# Shaping a nanobody against a sigma factor domain

The target is a Planctomycetota protein containing an RNA polymerase sigma factor 70 region 4 type 2 domain; the sequence here may be just one domain of it. The site is largely helical, with flanking loops, and mixes hydrophobic and charged side chains.

Target sequence: MNFEAKEGFAGTDAAEQKYKTLKMAIVSLTPFDRNVLQLRWADNLSRHETASVLSRDPASVLAAENRLRSWMRERIKVAELALI

Starting nanobody: QVQLQESGGGLVQAGGSLRLSCAASRSISFLISLNWYRQPPGMQRELVATIFPDGETAYADSVKGRFTISRDRARNTVYLQMNSLKPEDTGVYYCNAERLHVVGLSKEDYWGQGTQVTVSS

A model of the two together, with the target as the first chain:
Amino acid sequence: MNFEAKEGFAGTDAAEQKYKTLKMAIVSLTPFDRNVLQLRWADNLSRHETASVLSRDPASVLAAENRLRSWMRERIKVAELALI
Amino acid sequence: QVQLQESGGGLVQAGGSLRLSCAASRSISFLISLNWYRQPPGMQRELVATIFPDGETAYADSVKGRFTISRDRARNTVYLQMNSLKPEDTGVYYCNAERLHVVGLSKEDYWGQGTQVTVSS
């Protein structure tokens, strides 16, 4: 283990809580919807690129995107999921 | 693939200041935290400062009041402003990003190569 200030460092506790919160929100998604979430939002692939990687119709990816947008409105803001 | 590149290290006298930069090759989604670590000579790497996506920050006790972590979203860059430097701040400083890998439900860590900071008395 290369971490030295883990105990008592409030940032470490907050990071772990954030990780658990994100994980719990994602558990409810189907495997296909998780793949679309990863590729479209985490990896910034286009709908066409995502469809190609998953060997599916772009229409299937769009349907997943719509489900994911609804899911995000209910649980997690996109801005809180994104960006350096 | 996200790549992190640190810069801004160097030699500075005690009481001086340095500003470290860490540039990411692209934006990072599902970010858990952005971190600065340091590894003093002959010692284990230690967490120094953290910034979260919402802008909250956290610091090791040894640097509170002297170091400030910040970011520039437009440049995909995170900074560490180090003031009132002491010889014990000497070490290699590493930039680190943690994000959630959505499919695997696991943490992904990205590390820079490090930048040397040497504080002379």

All structures and binding effects described here come from computation, not measurement. Numbering runs sequentially along each chain, rather than following an antibody scheme. Every edit is to the nanobody, whose binding loops are CDR1, CDR2 and CDR3. Each candidate is compared with the baseline, the best design so far.

## Tyrosine in place of Phe52

What does an added hydroxyl do in CDR2?

Prediction: The edit is tolerated, and the baseline stays. Phe52 packs against target Gly11, Ala14 and Ala15, whereas tyrosine keeps only Ala15. Gains elsewhere, including a salt bridge from binder Glu98 to target Lys6, may offset the losses.

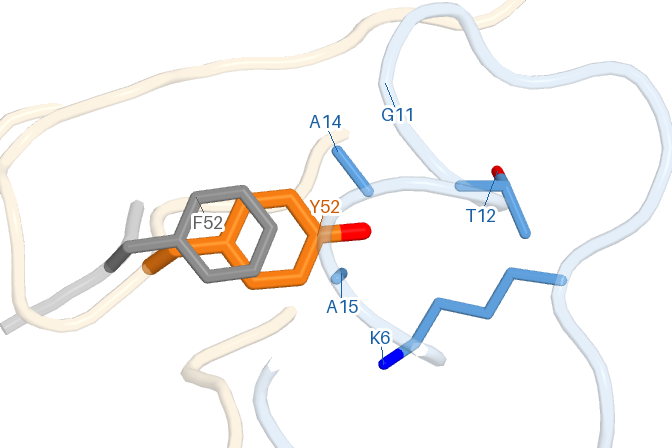
Tyrosine at 52 near target Gly11, Ala14 and Ala15, with the old side chain gray, the new one orange and target residues blue. The close-ups each come from a single predicted structure, whose polar contacts are dashed; a bond that most other predictions lack is treated as absent in the text.

## Phenylalanine in place of Ala58

How does a much larger CDR2 side chain fare?

Prediction: The modelled interface improves, making this the baseline. Alanine reaches only target Phe9, while phenylalanine also covers Ala10, Gly11 and Ala14. These small residues probably leave room for a ring to bury more surface.

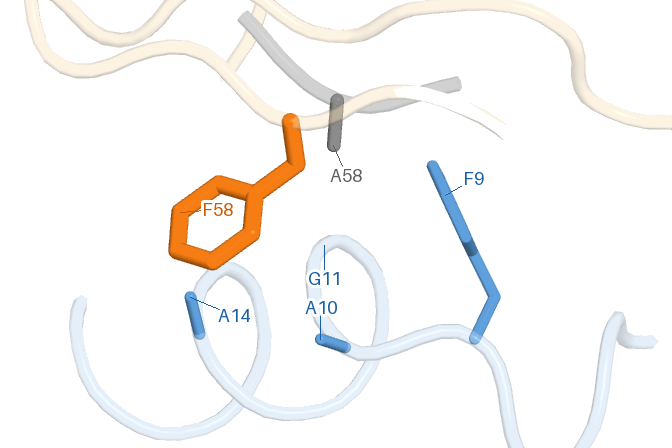
Phenylalanine at 58 with target Phe9, Ala10, Gly11 and Ala14.

## Isoleucine in place of Phe30, tyrosine in place of Phe52

What follows from changing rings in both CDR1 and CDR2?

Prediction: The pair destabilizes the complex and is dropped. Ile30 keeps target Leu37 but trades Trp41 and Ala42 for Leu22 and Leu81. Tyr52 adds hydrogen bonds to the backbone of target Gly11 and Ala15. Lost aromatic packing at 30 may outweigh them, though neither edit is isolated here.

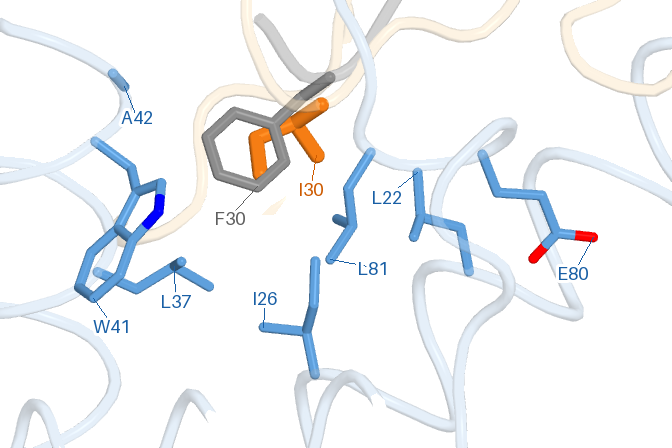
Isoleucine at 30 with target Leu22, Leu37, Trp41, Ala42 and Leu81.

## Proline in place of Ile28

Does a more rigid CDR1 backbone matter?

Prediction: The edit is tolerated but not kept. Isoleucine only grazes target Ala82 and Ile84, and proline grazes Ile84, so this peripheral position seems to have little at stake.

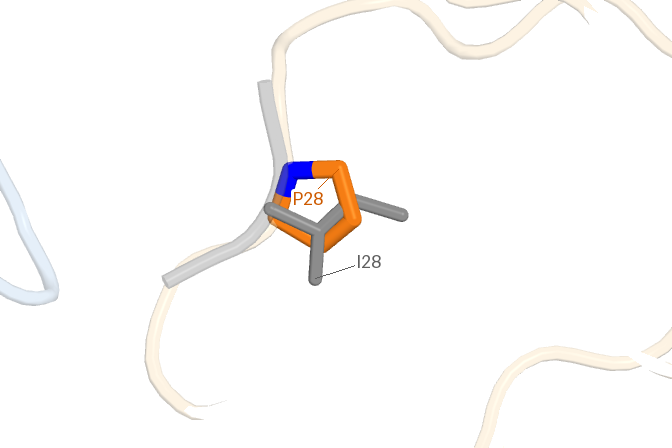
Proline at 28, with no target residue close enough to draw.

## Alanine in place of Val102, glutamine in place of Asp109

What comes of trimming one CDR3 residue and neutralizing another?

Prediction: Together they stabilize the complex, giving a new baseline. Ala102 loses packing on target Arg34 but retains Ile26, Leu37 and its backbone hydrogen bond to Gln38. Binder Leu100 gains target Lys23, while position 109 makes no lasting contact either way. The loop may settle more snugly, but the credit cannot be divided.

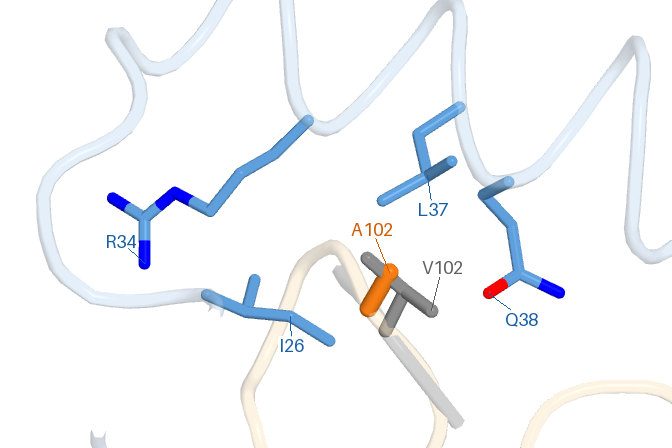
Alanine at 102 with target Ile26, Arg34, Leu37 and Gln38.

## Aspartate in place of Leu31

What happens when this CDR1 residue takes a negative charge?

Prediction: The edit is severely damaging, leaving no reliable binding pose, and is discarded. Leucine only brushes target Leu22 and Ala82. That nonpolar setting may suit a carboxylate poorly in this pose, but such faint contacts hardly explain so large an effect.

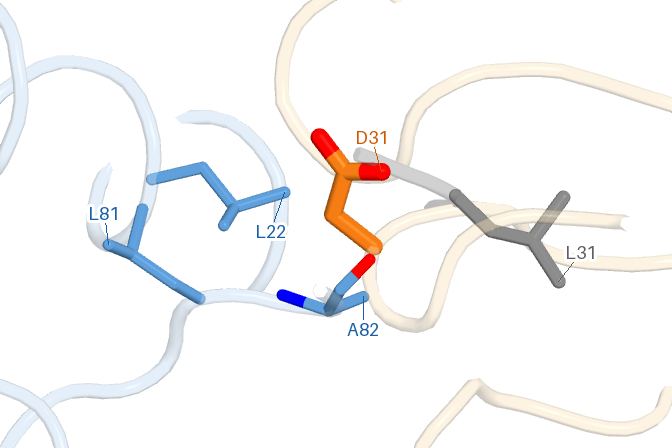
Aspartate at 31 with target Leu22, Leu81 and Ala82.

## Isoleucine in place of Ser33

How does extra hydrophobic bulk play out in CDR1?

Prediction: The modelled interface deteriorates, so the baseline stands. Serine has no steady partner, whereas isoleucine packs against target Tyr19. However, the nanobody shifts, and its Ser29 and Phe30 lose target Ala42. The new packing apparently fails to repay that rearrangement here.

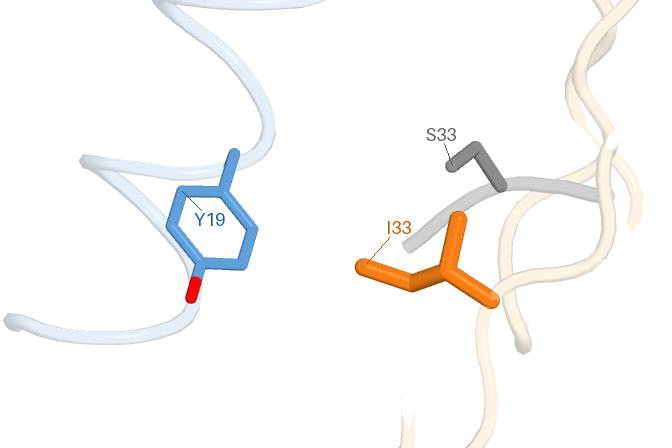
Isoleucine at 33 with target Tyr19.

## Histidine in place of Ile28, isoleucine in place of Leu105, tryptophan in place of Lys107

What do these CDR1 and CDR3 edits do together?

Prediction: They strongly destabilize the complex and are dropped; no dependable pose emerges. Ile28 is peripheral, but baseline Leu105 packs on target Lys23 and Ile26, and Lys107 forms a salt bridge with Glu16. Tryptophan cannot supply that charge, one possible cause among several.

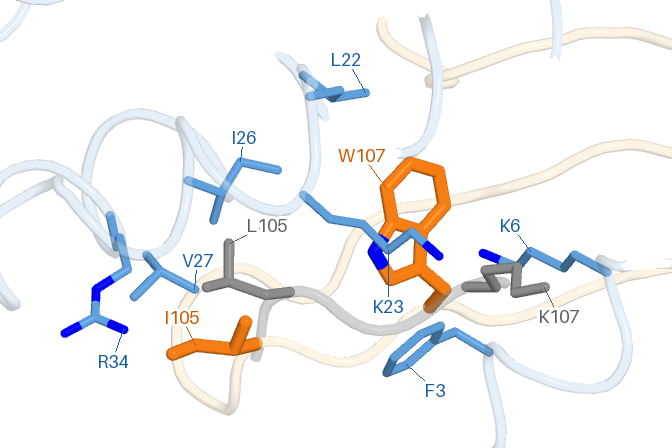
Isoleucine at 105 and tryptophan at 107 with target Phe3, Lys6, Lys23, Ile26 and Val27.

## Tryptophan in place of Phe30

How does a larger ring fare in CDR1?

Prediction: The edit is damaging and is not kept. Tryptophan holds target Leu37 and reaches Leu22, Trp71 and Ala82, but loses Ala42, while binder Ala102 stops packing on target Gln38. Fit seems to count for more than reach.

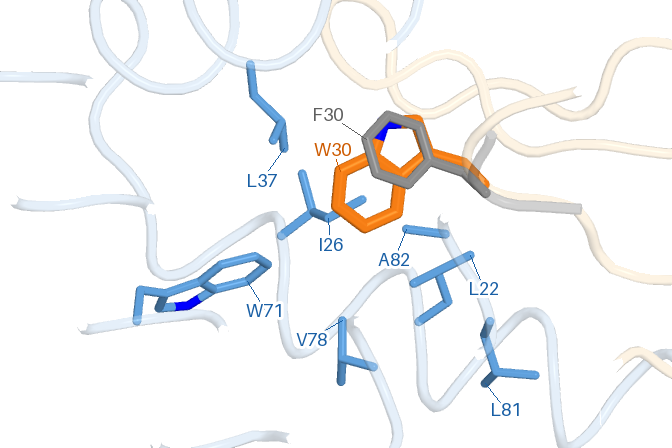
Tryptophan at 30 with target Leu22, Leu37, Trp71 and Ala82.

## Glutamate in place of Ser29

What is the effect of a longer, acidic CDR1 side chain?

Prediction: The modelled interface is about as good, and the baseline stays. Serine's hydrogen bond to the backbone of target Trp41 goes, but glutamate packs against both Trp41 and Ala42, which may compensate.

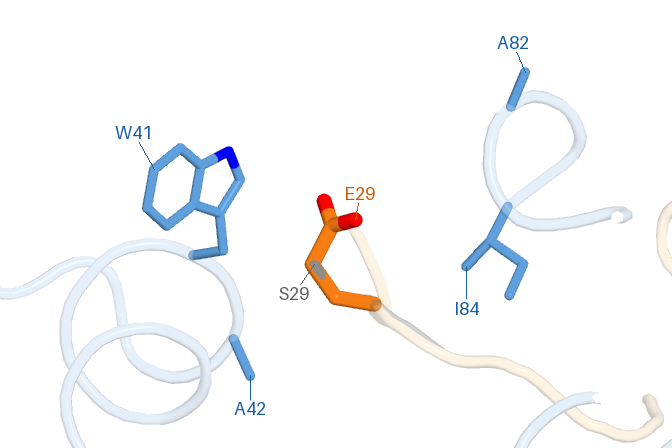
Glutamate at 29 with target Trp41 and Ala42.

## Lysine in place of Arg26, glycine in place of Asp54, valine in place of Leu105

What follows from shortening a side chain in each loop?

Prediction: The modelled interface deteriorates sharply, and the candidate is dropped. Lys26 loses arginine's hydrogen bond to the backbone of target Ala42, and Gly54 loses the salt bridge to target Lys18. In the shifted pose, Val105 trades target Tyr19 and Ile26 for Val27 and Arg34. Losing polar anchors is a plausible cause.

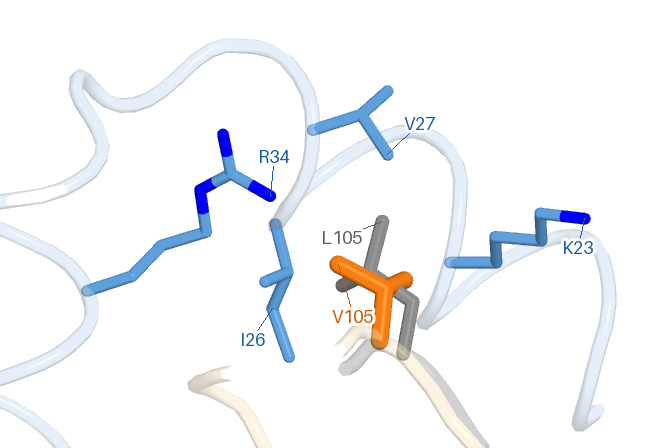
Valine at 105 with target Lys23, Ile26, Val27 and Arg34.

## Leucine in place of Asp54, leucine in place of Tyr59, arginine in place of Ala102

What if CDR2 gains leucines while CDR3 gains a charge?

Prediction: The combination is highly damaging and is discarded. The nanobody docks differently, with Leu54 on target Leu37 and Trp41, its Lys18 salt bridge gone. Arg102 leaves alanine's niche by target Ile26, Leu37 and Gln38, perhaps being too long and charged for it. Position 59 still only skims target Phe9.

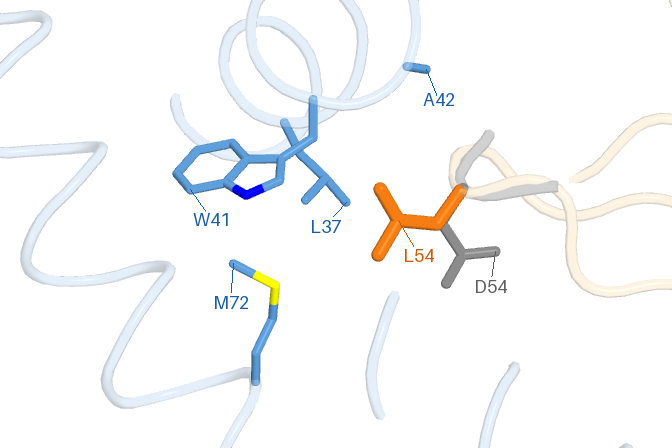
Leucine at 54 with target Leu37, Trp41, Ala42 and Met72.

## Arginine in place of Phe30, isoleucine in place of Ala102, arginine in place of Ser106

How do added positive charges and a bulkier CDR3 residue combine?

Prediction: They greatly destabilize the complex, so the baseline holds. Arg30 loses target Leu37, and binder Ser29 loses Trp41 and Ala42. Ile102 keeps alanine's contacts and adds target Arg34, while position 106 remains marginal. Putting a charge into a hydrophobic patch at 30 is a likely, though unisolated, cause.

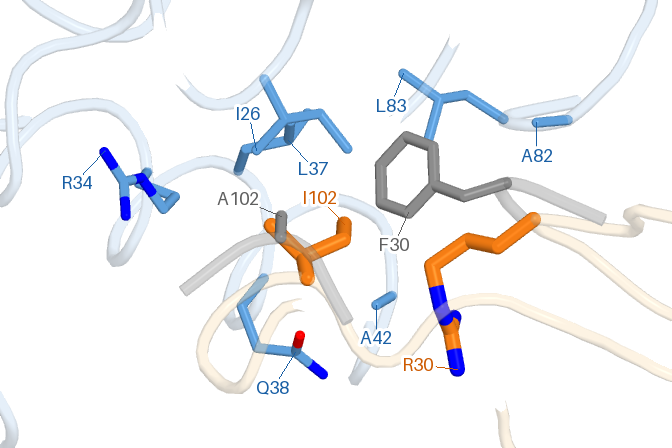
Arginine at 30 and isoleucine at 102 with target Ile26, Leu37, Gln38, Ala42 and Leu83.

## Aspartate in place of Ser29, leucine in place of Phe58, asparagine in place of Leu105

What results from this mix across the loops?

Prediction: The modelled interface deteriorates badly, with no trustworthy pose, and the edits are dropped. Baseline Ser29 hydrogen-bonds to target Trp41, Phe58 covers the surface around Phe9, and Leu105 packs on Ile26. A smaller side chain at 58 and a polar one at 105 could both cost hydrophobic burial.

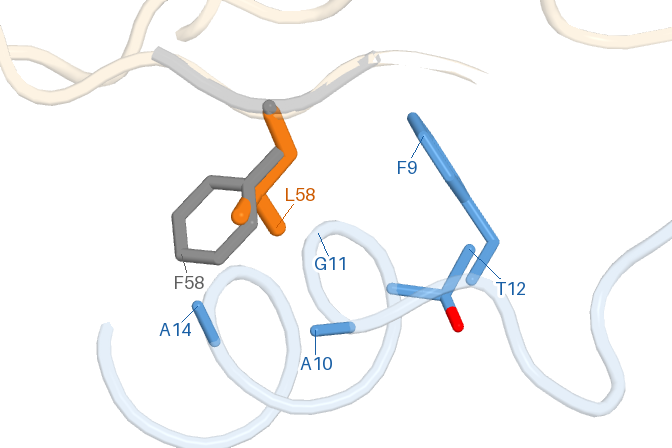
Leucine at 58 with target Phe9, Ala10, Gly11 and Ala14.

## Aspartate in place of Leu100, tryptophan in place of Ala102

How does CDR3 respond to an acid and a large ring?

Prediction: The pair is very damaging and is not kept; the nanobody finds no convincing placement. Baseline Leu100 lies against target Tyr19, Leu22, Lys23 and Ile26, where burying a carboxylate would probably be costly. Tryptophan may also overfill the space beside target Leu37 and Gln38.

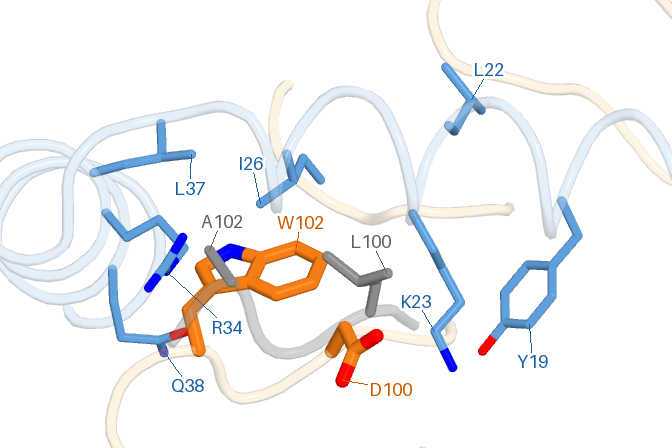
Aspartate at 100 and tryptophan at 102 with target Tyr19, Leu22, Ile26, Leu37 and Gln38.

## Aspartate in place of Leu31, isoleucine in place of Ser33, serine in place of Gly104

What happens when these CDR1 edits meet a CDR3 serine?

Prediction: The combination is strongly advantageous and becomes the baseline. The pose shifts: Asp31 now rests on target Ala42, and both Ile33 and binder Phe52 pack against target Phe9 and Tyr19. Binder Ser29 gives up Trp41 and Ala42.

Asp31 and Ile33 were each predicted to be damaging alone. Together they may favor a seating that neither supports separately. Ser104, like glycine, makes no steady contact, but could contribute by restricting the loop.

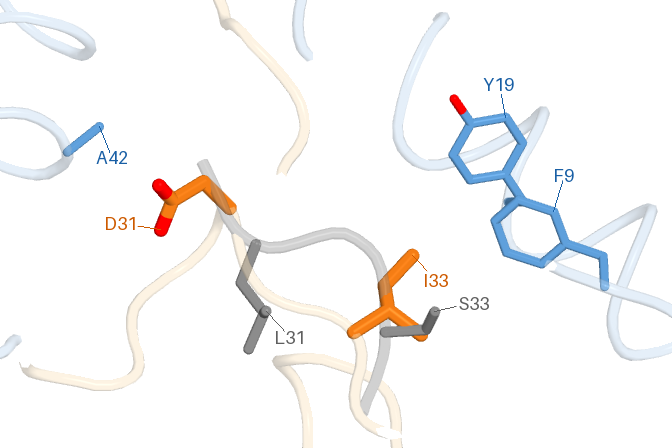
Aspartate at 31 and isoleucine at 33 with target Phe9, Tyr19 and Ala42.

## Aspartate in place of Glu98, threonine in place of Val103, isoleucine in place of Leu105

What do chemically conservative CDR3 swaps add up to?

Prediction: They markedly destabilize the complex and are dropped. Asp98 exchanges packing on target Phe9 for a salt bridge to Lys6 and a hydrogen bond to Tyr19. Position 103 loses its backbone hydrogen bond to target Arg34, and Ile105 loses Ile26 and Val27. The shifted pose also pulls CDR1 off target Ala42, which the new bonds evidently cannot offset.

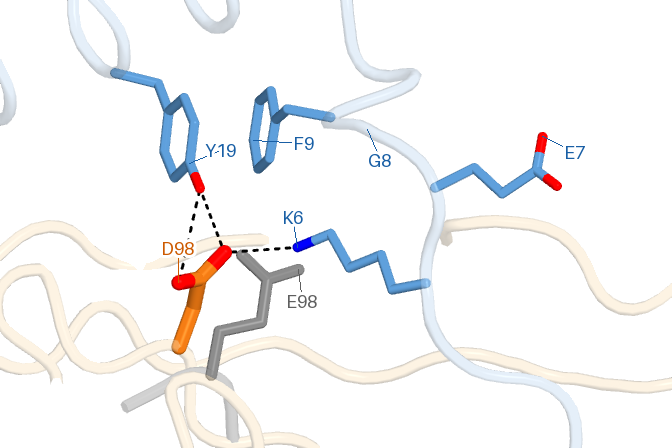
Aspartate at 98 with target Lys6, Phe9 and Tyr19.

## Serine in place of Arg26

What does a short polar residue do at the start of CDR1?

Prediction: The modelled interface deteriorates greatly, and the baseline remains. Serine loses the hydrogen bond to the backbone of target Ala42 and merely brushes Asn44. Binder Phe30 and Asp31 also lose Ala42, and binder Arg99 loses its salt bridge to target Asp43. Arginine thus appears to secure a wider network.

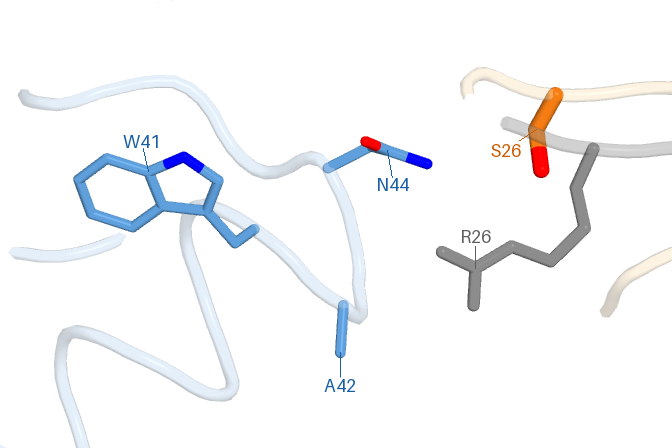
Serine at 26 with target Trp41, Ala42 and Asn44.

## Isoleucine in place of Ser29, tyrosine in place of Phe52

How do a hydrophobic CDR1 residue and a CDR2 hydroxyl fare together?

Prediction: The pair is seriously damaging and is discarded. Ile29 packs on target Trp41, which serine only skims, but the pose moves. Tyr52 keeps target Lys18 while losing Phe9, Ala15 and Tyr19, and binder Ile33 also loses Phe9. The hydroxyl, tolerated in the starting design, may fit this aromatic cluster poorly, although Ile29 could share responsibility.

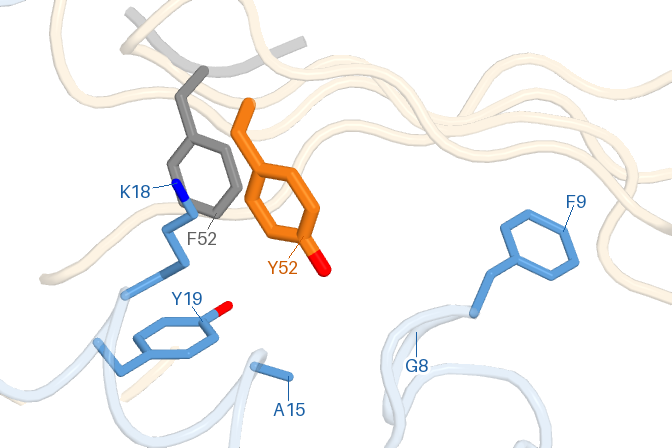
Tyrosine at 52 with target Phe9, Ala15, Lys18 and Tyr19.

## What this target wants from a binder

The best design carries Asp31, Ile33, Phe58, Ala102, Ser104 and Gln109. Its modelled interface is confident and far better than the starting one.

Final nanobody: QVQLQESGGGLVQAGGSLRLSCAASRSISFDIILNWYRQPPGMQRELVATIFPDGETFYADSVKGRFTISRDRARNTVYLQMNSLKPEDTGVYYCNAERLHAVSLSKEQYWGQGTQVTVSS

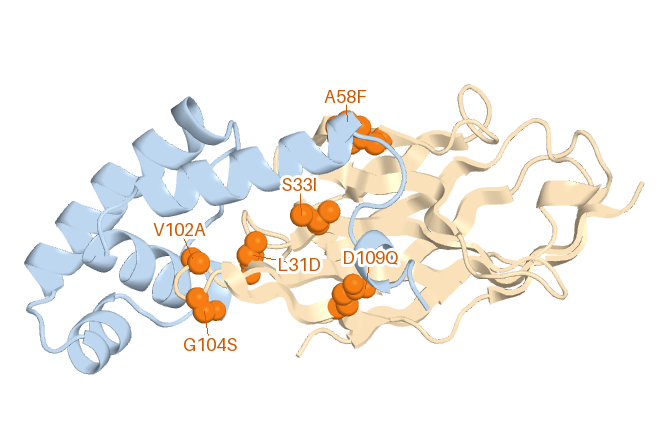
The final complex, with the target pale blue, the binder pale orange and side chains that differ from the start as orange spheres.

The predictions favor hydrophobic packing bordered by polar anchors. Binder Phe30 suits target Leu37, Trp41 and Ala42, while Ile33 and Phe52 cluster with target Phe9 and Tyr19. A ring at 58 covers target Ala14 and Ala15. In CDR3, leucines at 100 and 105 flank target Ile26, and a small residue at 102 accompanies backbone hydrogen bonds to target Arg34 and Gln38.

For anchors, the models favor arginines at 26 and 99, which hold the backbone of target Ala42, with Arg99 also pairing with Asp43. Acidic binder residues at 54 and 56 meet target Lys18.

The predictions argue against shortening Arg26 or enlarging Phe30. Evidence from combined edits also discourages charge at 30 or 100, very large residues at 102, and replacing Asp54 or Leu105. Asp31 and Ile33 are favored only as a set with Ser104, so an edit's predicted value can depend on the design that carries it.